Biochemist: Which surface of the target, the DUF3006 domain-containing protein from Gemmiger, does this nanobody cover at the outset? Residues are numbered sequentially along each chain, not by an antibody scheme.
Target sequence: MLCSVDRITPRTVYLEDEEGRTLTVAPDQLAPGVAEGDLVRQESDNLWHTDPAATEARRARIRARLDRLNRKEP
Starting nanobody, the first incumbent: EVQLVESGGGLVQAGGSLRLSCVASGITIRGNSMAWYRQPPGNERDWVATIKDGTTTYADSVKGRFTVSRDNAKNTLYLQMNSLEPEDTATYYCWDFGYRIWGQGTLVTVSS

Modelled complex:
């Protein structure tokens, strides 16, 4: 299951699934390299790890959307 | 300021023992899950051991040889390493899952 990392706090990590539902997990279920905005998958070690290809694809889509919203006309 | 500081590394012969310390400052480690990782020369950081609420888990390569513990009163995480092998040579880092910070690392070199 692919989720986005919405918010990381010292006590709780908030993930969002593909249907937009919020999941909460403990901070120790999140691998050290994971940051807010990453797309993550839970692996066999029971930790959520960043999916780098999916994360980069999402970042590119979000950046393109924001650029259109913030675009200045000549 | 907030930091973790590892110490206790050094040069040791195969079969020897070392005890690493990770002293936290600016944060309390009580209630957080913490871990030891290690980075062999030229490689990525590998998980070694985790402590959560008194429960410990270990990578297969160190089970039976390494023991993680912590002293909340001293705000310190420990790693007891016994029966060291040359393959244990690495820089050892402590990690706090709650605050998501690394220490600076302490080098362990195990000679044949």
């Amino acid at each position: 299951m692919l989720c986005s990392v919405d918010r990381i706090t010292p006590r709780t990590v908030y993930l969002e699934d593909e249907e937009g539902r919020t999941l909460t997990v403990a901070p120790d279920q999140l691998a050290p390299g994971v940051a807010e905005g990453d797309l993550v998958r839970q692996e066999s070690d029971n930790l959520w790890h960043t999916d780098p290809a999916a994360t980069e694809a999402r970042r590119a889509r979000i950046r393109a959307r924001l650029d259109r919203l913030n675009r200045k006309e000549p | 300021e907030v930091q973790l500081v590892e110490s206790g590394g050094g040069l040791v012969q195969a079969g020897g023992s070392l005890r690493l310390s990770c002293v936290a400052s600016g944060i309390t480690i009580r209630g957080n899950s913490m871990a030891w990782y290690r980075q062999p020369p030229g490689n990525e950081r590998d998980w070694v051991a985790t402590i959560k609420d008194g429960t410990t888990t270990y990578a297969d390569s160190v089970k039976g040889r390494f023991t993680v513990s912590r002293d909340n009163a001293k705000n310190t995480l420990y790693l007891q390493m016994n029966s060291l092998e040359p393959e244990d040579t690495a820089t050892y880092y402590c990690w706090d899952f709650g605050y998501r910070i690394w220490g600076q690392g302490t080098l362990v070199t195990v000679s044949s």

Structural biologist: It covers a compact patch where a short helical stretch, Pro27 and Asp28, runs into a loop containing Leu30, Ala31 and Pro32. The patch offers one negative charge, some greasy proline surface and exposed backbone. On the binder, Ser33 in CDR1 hydrogen-bonds to target Asp28, and Lys52 in CDR2 forms a salt bridge with it. From CDR3, Trp95 packs on Pro32, Phe97 packs on Pro27, Asp28 and Pro32, and Arg100 packs on Leu30 and hydrogen-bonds to the backbone of Pro27, Leu30 and Ala31. Framework residues Tyr37 and Trp102 also pack on Pro32. All of this, structures and outcomes alike, comes from a structural model: the effects are plausible, but none has been checked by experiment.

Biochemist: Start with Thr57Asn, at the end of CDR2. What does that mutation do?

Structural biologist: It is predicted to boost binding, so this mutant becomes the incumbent. The contacts don't say why. Neither the old threonine nor the new asparagine holds any steady contact with the target.

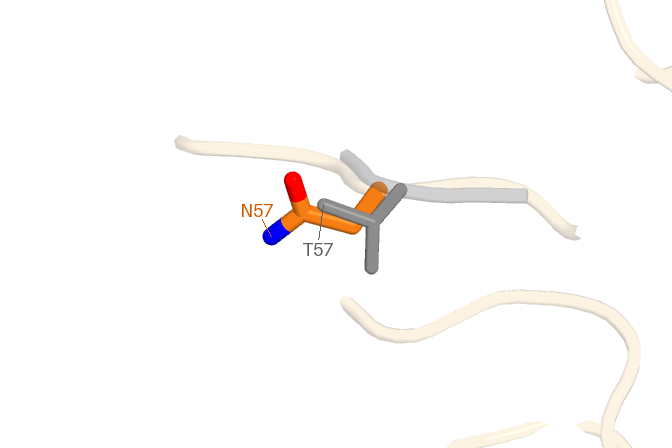
Close-up of Thr57Asn, with the old side chain in gray and the new one in orange; no target residue, which would be blue, is close enough to be drawn. In every panel, a dashed line is a polar contact in that particular model; a bond that most other predictions lack is treated as absent in the text.

Biochemist: Now a mutant with four changes: Gly31Asp + Ser33Thr + Lys52Thr + Gly98Gln. Two are in CDR1, one in CDR2 and one in CDR3.

Structural biologist: Together they are predicted to boost binding, and all four are carried forward. Thr33 keeps the hydrogen bond to Asp28 and the packing that Ser33 had. Gln98 packs on target Pro10, where Gly98 made only passing contact, and Phe97 picks up steady packing on Pro32. On the debit side, Thr52 gives up the salt bridge and only grazes Asp28, while Asp31 has no steady contact. A likely reason for the gain is that glutamine supplies a side chain where glycine has none, but with four mutations at once the credit can't be assigned.

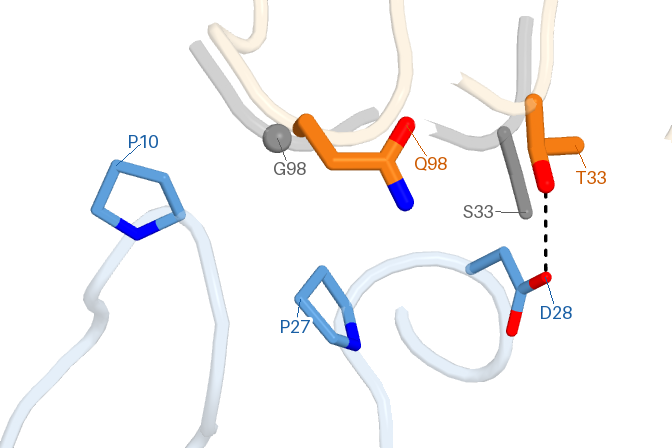
Close-up of Gly98Gln and Ser33Thr, with target residues Pro10, Pro27 and Asp28.

Biochemist: The incumbent now has Thr52. What about Thr52Tyr?

Structural biologist: That mutation is predicted to diminish binding, so Thr52 stays. The contacts are little help here: tyrosine, like threonine, only brushes Asp28. All one can say is that the larger aromatic side chain finds no firm hold on the target.

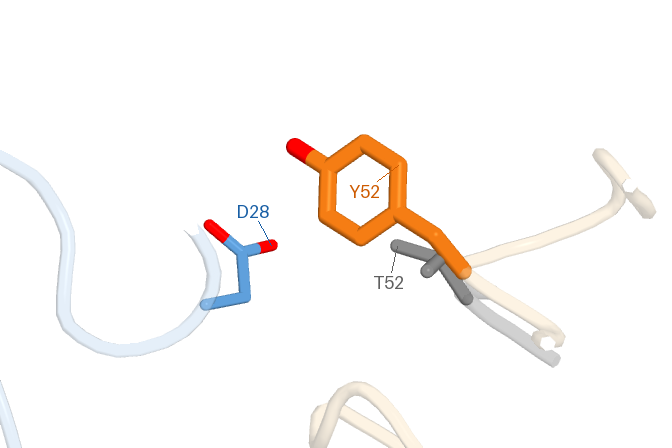
Close-up of Thr52Tyr, with target residue Asp28.

Biochemist: Arg100Lys, in CDR3, keeps the positive charge. Is charge enough?

Structural biologist: Apparently not, since the model expects a large loss of binding, and the incumbent keeps Arg100. That arginine hydrogen-bonds to the backbone of Pro27, Leu30 and Ala31 and packs on Leu30. With lysine, the model can't settle on how the binder sits, so there are no new contacts to read. The probable reason is that lysine's single amine can't replace arginine's broader, multiply bonding head group.

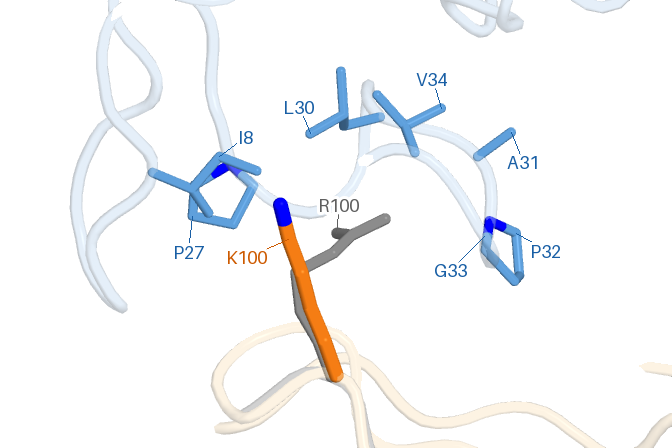
Close-up of Arg100Lys, with the variant laid onto the earlier design's pose and target residues including Pro27, Leu30, Ala31 and Pro32.

Biochemist: Phe97Tyr, also in CDR3, adds just a hydroxyl to the ring. How does it fare?

Structural biologist: Badly, for so small a change: it is predicted to diminish binding strongly, and Phe97 is retained. In the incumbent, the phenylalanine packs on Asp28 and Pro32. The tyrosine mutant has no reliable placement, so its contacts can't be compared. My inference is that the added polar group is poorly tolerated where the plain ring packs.

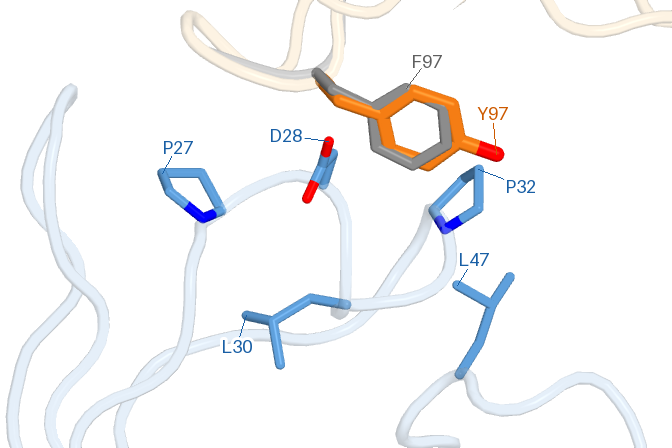
Close-up of Phe97Tyr, with target residues Pro27, Asp28, Leu30, Pro32 and Leu47.

Biochemist: Take another four-part mutant: Thr33Asn + Trp95Val + Phe97Lys + Gln98Tyr. One change is in CDR1 and three are in CDR3.

Structural biologist: Binding is predicted to drop sharply, and none of the four is kept. The incumbent's side chains at these positions reach Asp28 (Thr33 and Phe97), Pro32 (Trp95 and Phe97) and Pro10 (Gln98). The mutant has no dependable pose in the model, so nothing can be said about what replaces those contacts. Swapping two aromatic side chains for valine and lysine removes ring surface that packed on the target, which may matter, but the mutant can't show which mutation does the damage.

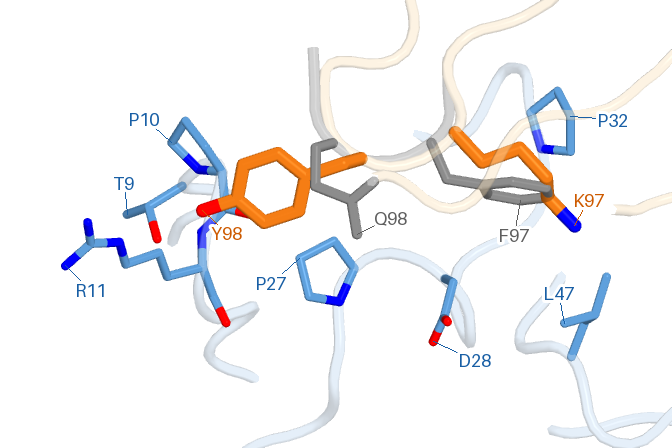
Close-up of Phe97Lys and Gln98Tyr, with the variant laid onto the earlier design's pose and target residues including Pro10, Pro27, Asp28 and Pro32.

Biochemist: One of those can be examined alone: Gln98Tyr.

Structural biologist: On its own it is predicted to diminish binding, though less severely than the group did. Gln98 stays. The side chain changes partners, with glutamine packing on Pro10 and tyrosine packing on Pro27 and Asp28 instead. The bulky ring seems to give up the Pro10 side of the site without being repaid by its new neighbors.

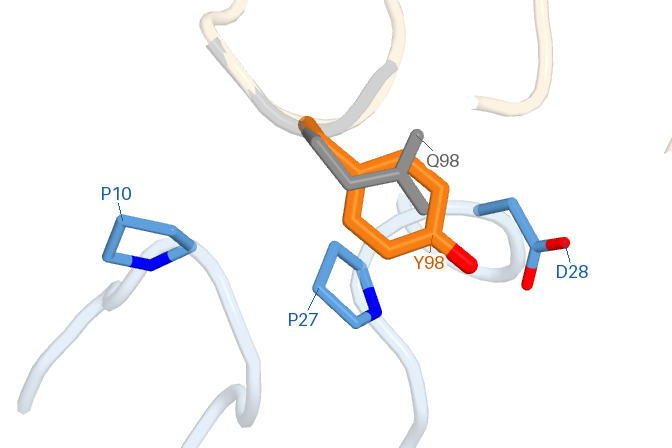
Close-up of Gln98Tyr, with target residues Pro10, Pro27 and Asp28.

Biochemist: Asp28 is negative, so consider Thr33Lys in CDR1.

Structural biologist: The prediction is a severe loss of binding, and the incumbent holds on to Thr33. Threonine hydrogen-bonds to Asp28 and packs on it, whereas the lysine mutant yields no trustworthy pose. Opposite charge alone doesn't rescue it. Lysine's length is the likeliest problem, since the residues accommodated here so far, serine and threonine, are both small.

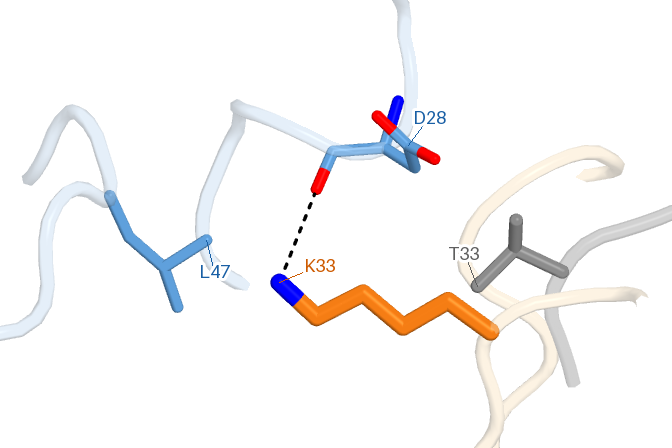
Close-up of Thr33Lys, with target residues Asp28 and Leu47.

Biochemist: And the same residue in CDR2, Thr52Lys? That restores the starting side chain.

Structural biologist: Here lysine is predicted to boost binding, and the mutant becomes the new incumbent. Where Thr52 only grazed Asp28, Lys52 packs on it and forms a salt bridge. Pairing opposite charges is the natural explanation. It also suggests that, in the earlier four-part mutant, the switch from lysine to threonine was not the helpful part.

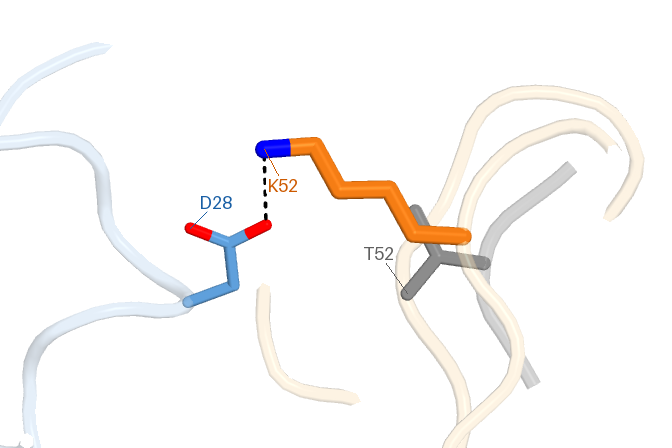
Close-up of Thr52Lys, with target residue Asp28.

Biochemist: Back to CDR3, with Gln98Asn, which shortens the side chain but keeps its amide.

Structural biologist: This one is predicted to boost binding too, so Asn98 enters the incumbent. Gln98 packed on Pro10; Asn98 still does, and its side chain also hydrogen-bonds to the Pro10 backbone. Elsewhere, binder Asn32 gains a hydrogen bond to target Arg11. The shorter amide probably suits this spot better, staying close to Pro10 while meeting the polar backbone.

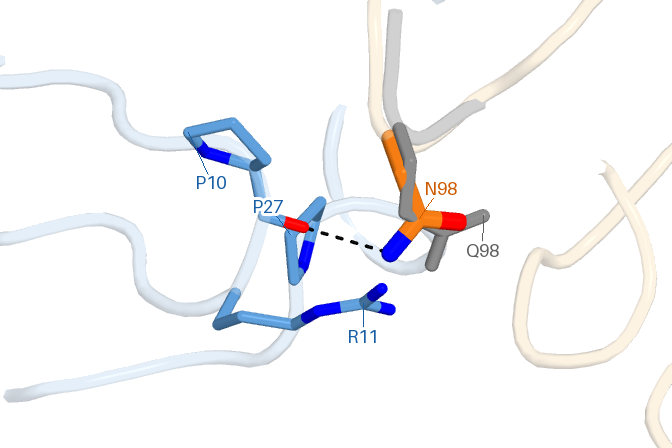
Close-up of Gln98Asn, with target residues Pro10, Arg11 and Pro27.

Biochemist: What happens with Asp31Gly + Asn32Thr + Asn98His + Tyr99Phe, split between CDR1 and CDR3?

Structural biologist: The combination is predicted to diminish binding, and the incumbent stands. Asn32 loses its hydrogen bond to Arg11 when it becomes threonine, and Asp31's slight touch on Arg11 goes with the change to glycine. His98 packs on Pro27 rather than bonding to and packing on Pro10. Phe99 has no steady contact, whereas Tyr99 packed on Pro10. The contacts around Pro10 and Arg11 thin out together, which plausibly explains the loss, but no single mutation can be blamed.

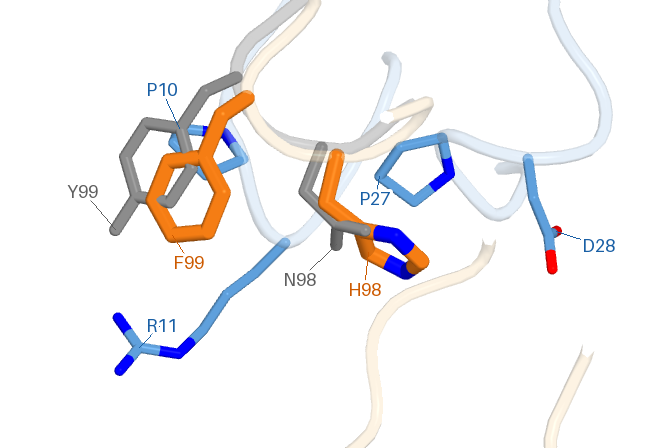
Close-up of Asn98His and Tyr99Phe, with target residues Pro10, Arg11, Pro27 and Asp28.

Biochemist: Trp95Phe, in CDR3, trades one aromatic for another. Does the ring suffice?

Structural biologist: No, the mutation is predicted to weaken binding greatly, and Trp95 remains. Tryptophan packs on Pro32, but phenylalanine makes no steady contact. The whole pose shifts as well, and the Asn32 hydrogen bond to Arg11 disappears. Phenylalanine's smaller surface is the likely cause.

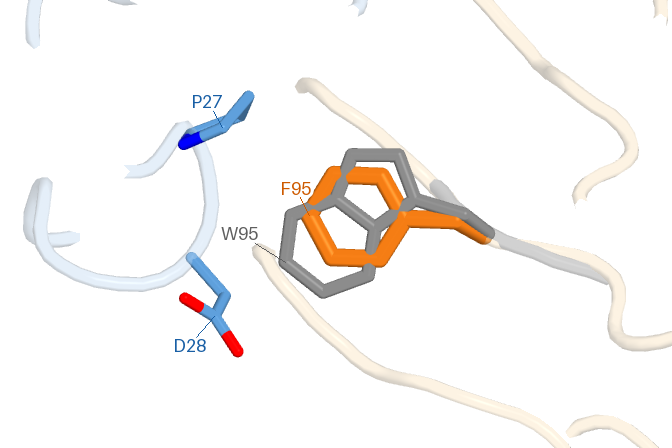
Close-up of Trp95Phe, with the old binder laid onto the new pose and target residues Pro27 and Asp28.

Biochemist: Thr33Arg puts a different positive charge in CDR1, facing Asp28.

Structural biologist: It is predicted to diminish binding strongly, so Thr33 stays, even though the local contacts look rich. Arg33 packs on Asp28, forms a salt bridge with it and hydrogen-bonds to its backbone, and Phe97 adds packing on Leu30 and Leu47. Yet Asn32 loses its bond to Arg11, Asn98 its bond to the Pro10 backbone, and Lys52 its packing on Asp28. A long side chain at 33 probably gains its own contacts by disturbing its neighbors'.

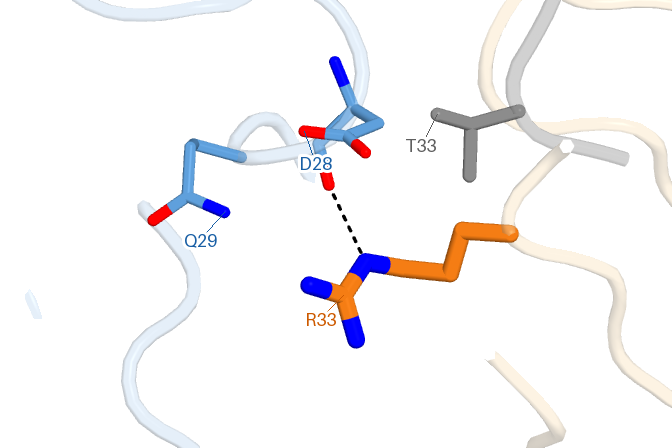
Close-up of Thr33Arg, with target residues Asp28 and Gln29.

Biochemist: Asn98Trp brings a large aromatic to the tip of CDR3.

Structural biologist: A large drop in binding is predicted, and Asn98 is kept. Trp98 packs on Pro27 and Asp28, abandoning both the packing and the backbone hydrogen bond at Pro10. Tyr99 also loses its packing on Pro10, and Asn32 its bond to Arg11. As with tyrosine at this position, a bulky ring appears to be drawn away from Pro10.

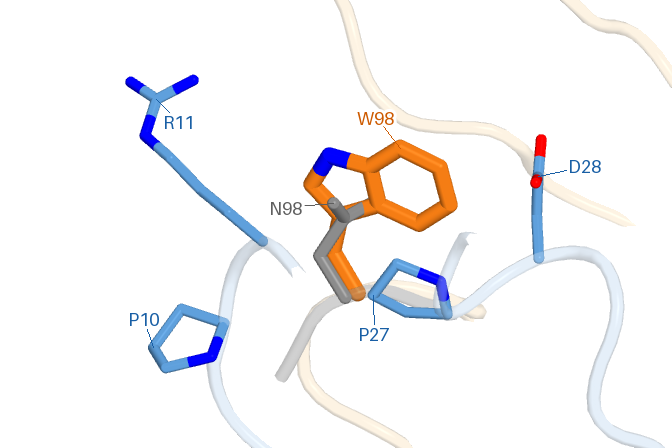
Close-up of Asn98Trp, with target residues Pro10, Arg11, Pro27 and Asp28.

Biochemist: Tyr99Phe appeared in a group earlier. What does it do alone?

Structural biologist: Predicted binding is essentially unchanged, and the incumbent keeps Tyr99. Both side chains pack on Pro10, so the ring seems to be what counts, with the hydroxyl adding little. That makes Tyr99Phe an unlikely main culprit in the earlier group.

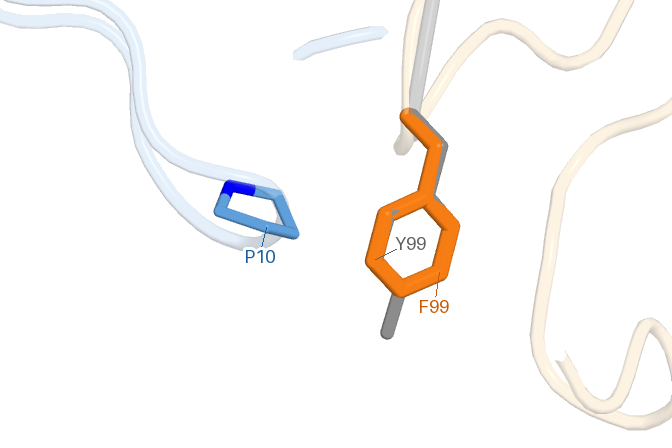
Close-up of Tyr99Phe, with target residue Pro10.

Biochemist: Consider Arg100Asn, which stays polar but drops the charge.

Structural biologist: It is predicted to diminish binding severely, and Arg100 is retained. As with lysine there, the model finds no settled pose, leaving only the old contacts to judge by: three backbone hydrogen bonds and packing on Leu30. Asparagine is probably too short to take over that work.

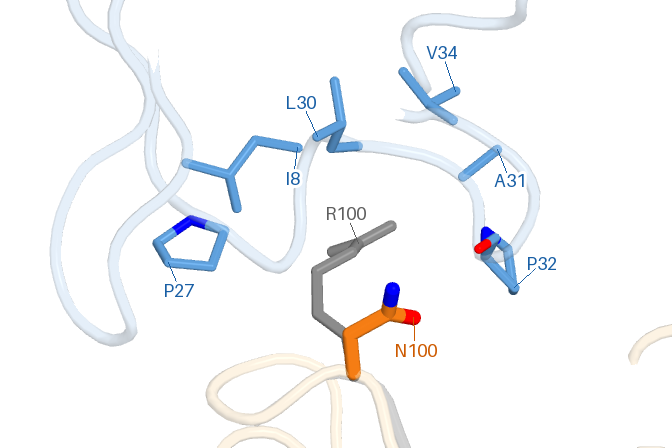
Close-up of Arg100Asn, with the variant laid onto the earlier design's pose and target residues including Pro27, Leu30, Ala31 and Pro32.

Biochemist: Thr33Ala removes the hydroxyl that reaches Asp28. Is the hydrogen bond essential?

Structural biologist: Seemingly not, because binding is predicted to stay about the same, though the incumbent keeps Thr33. Alanine loses the hydrogen bond but still packs on Asp28, and Phe97 gains packing on Pro27. Small size seems to matter more here than the hydrogen bond.

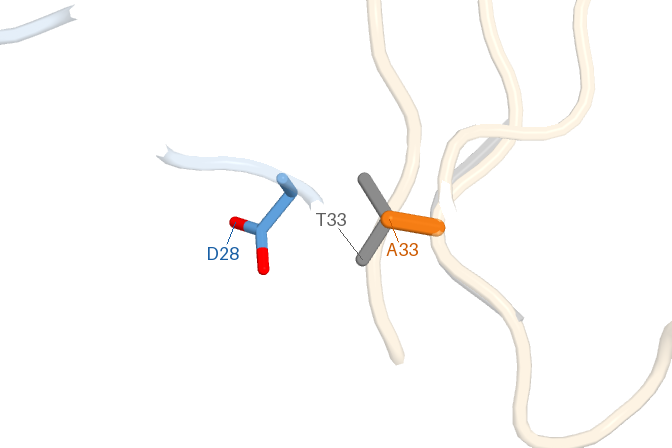
Close-up of Thr33Ala, with target residue Asp28.

Biochemist: And Thr33Ser + Lys52Trp + Phe97Trp + Asn98Gln, which touches all three CDRs?

Structural biologist: The group is predicted to diminish binding strongly, and the incumbent is unchanged. Its pose can't be trusted, so only the contacts at risk are known: the Asp28 contacts of Thr33 and Lys52, the packing of Phe97 on Asp28 and Pro32, and Asn98's hold on Pro10. Losing lysine's charge opposite Asp28 is one plausible cost, but the mutations can't be separated.

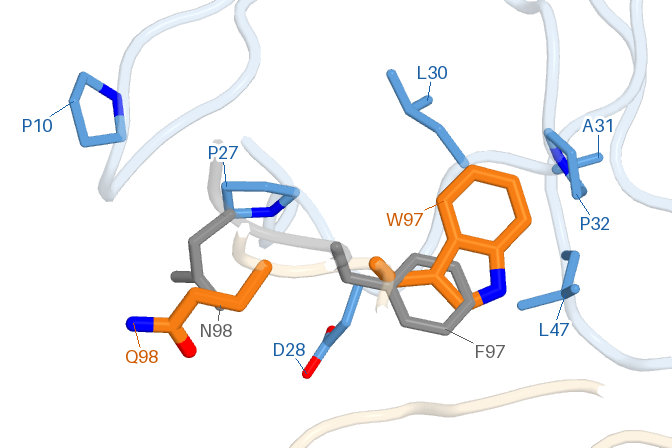
Close-up of Phe97Trp and Asn98Gln, with target residues including Pro10, Pro27, Asp28 and Pro32.

Biochemist: So which design stands as the overall best, and how does it differ from the start?

Structural biologist: It is the mutant that gained Asn98. Relative to the start it carries Gly31Asp + Ser33Thr + Thr57Asn + Gly98Asn, with Lys52 back in place, and it is predicted to bind far better.
Final nanobody: EVQLVESGGGLVQAGGSLRLSCVASGITIRDNTMAWYRQPPGNERDWVATIKDGTTNYADSVKGRFTVSRDNAKNTLYLQMNSLEPEDTATYYCWDFNYRIWGQGTLVTVSS

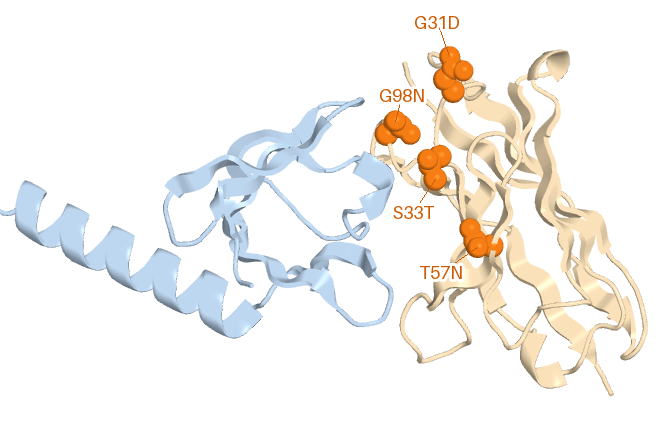
The whole final complex, with the target in pale blue, the binder in pale orange and the side chains that differ from the start shown as orange spheres.

Biochemist: What does this target want from a binder, then?

Structural biologist: The predictions favor a CDR3 that grips both ends of the patch. Position 100 wants arginine for the backbone around Pro27, Leu30 and Ala31; lysine and asparagine both fail there. Position 95 wants tryptophan on Pro32, since phenylalanine falls well short. Position 97 wants phenylalanine, and even tyrosine is costly; lysine and tryptophan there were tried only within losing groups. At 98, a compact amide facing Pro10 is favored, with asparagine ahead of glutamine, while tyrosine and tryptophan turn away toward Pro27 and Asp28. Position 99 needs an aromatic ring on Pro10, and tyrosine or phenylalanine will do.

Biochemist: And outside CDR3?

Structural biologist: Asp28 is best met by lysine at 52, ahead of threonine, which in turn beats tyrosine. Position 33 should stay small: threonine and alanine look equivalent, while lysine and arginine are strongly disfavored, so a positive charge helps only from the right position. Asn32 is worth keeping for its bond to Arg11, though its replacement was tested only in a group. Tyr37 and Trp102 pack on Pro32 and were never varied. The benefit of Asn57 is unexplained by contacts, and Asp31's share remains open. Above all, the predictions advise against judging a mutation by its own new contacts alone: Arg33 gains a salt bridge, yet the interface around it is expected to suffer.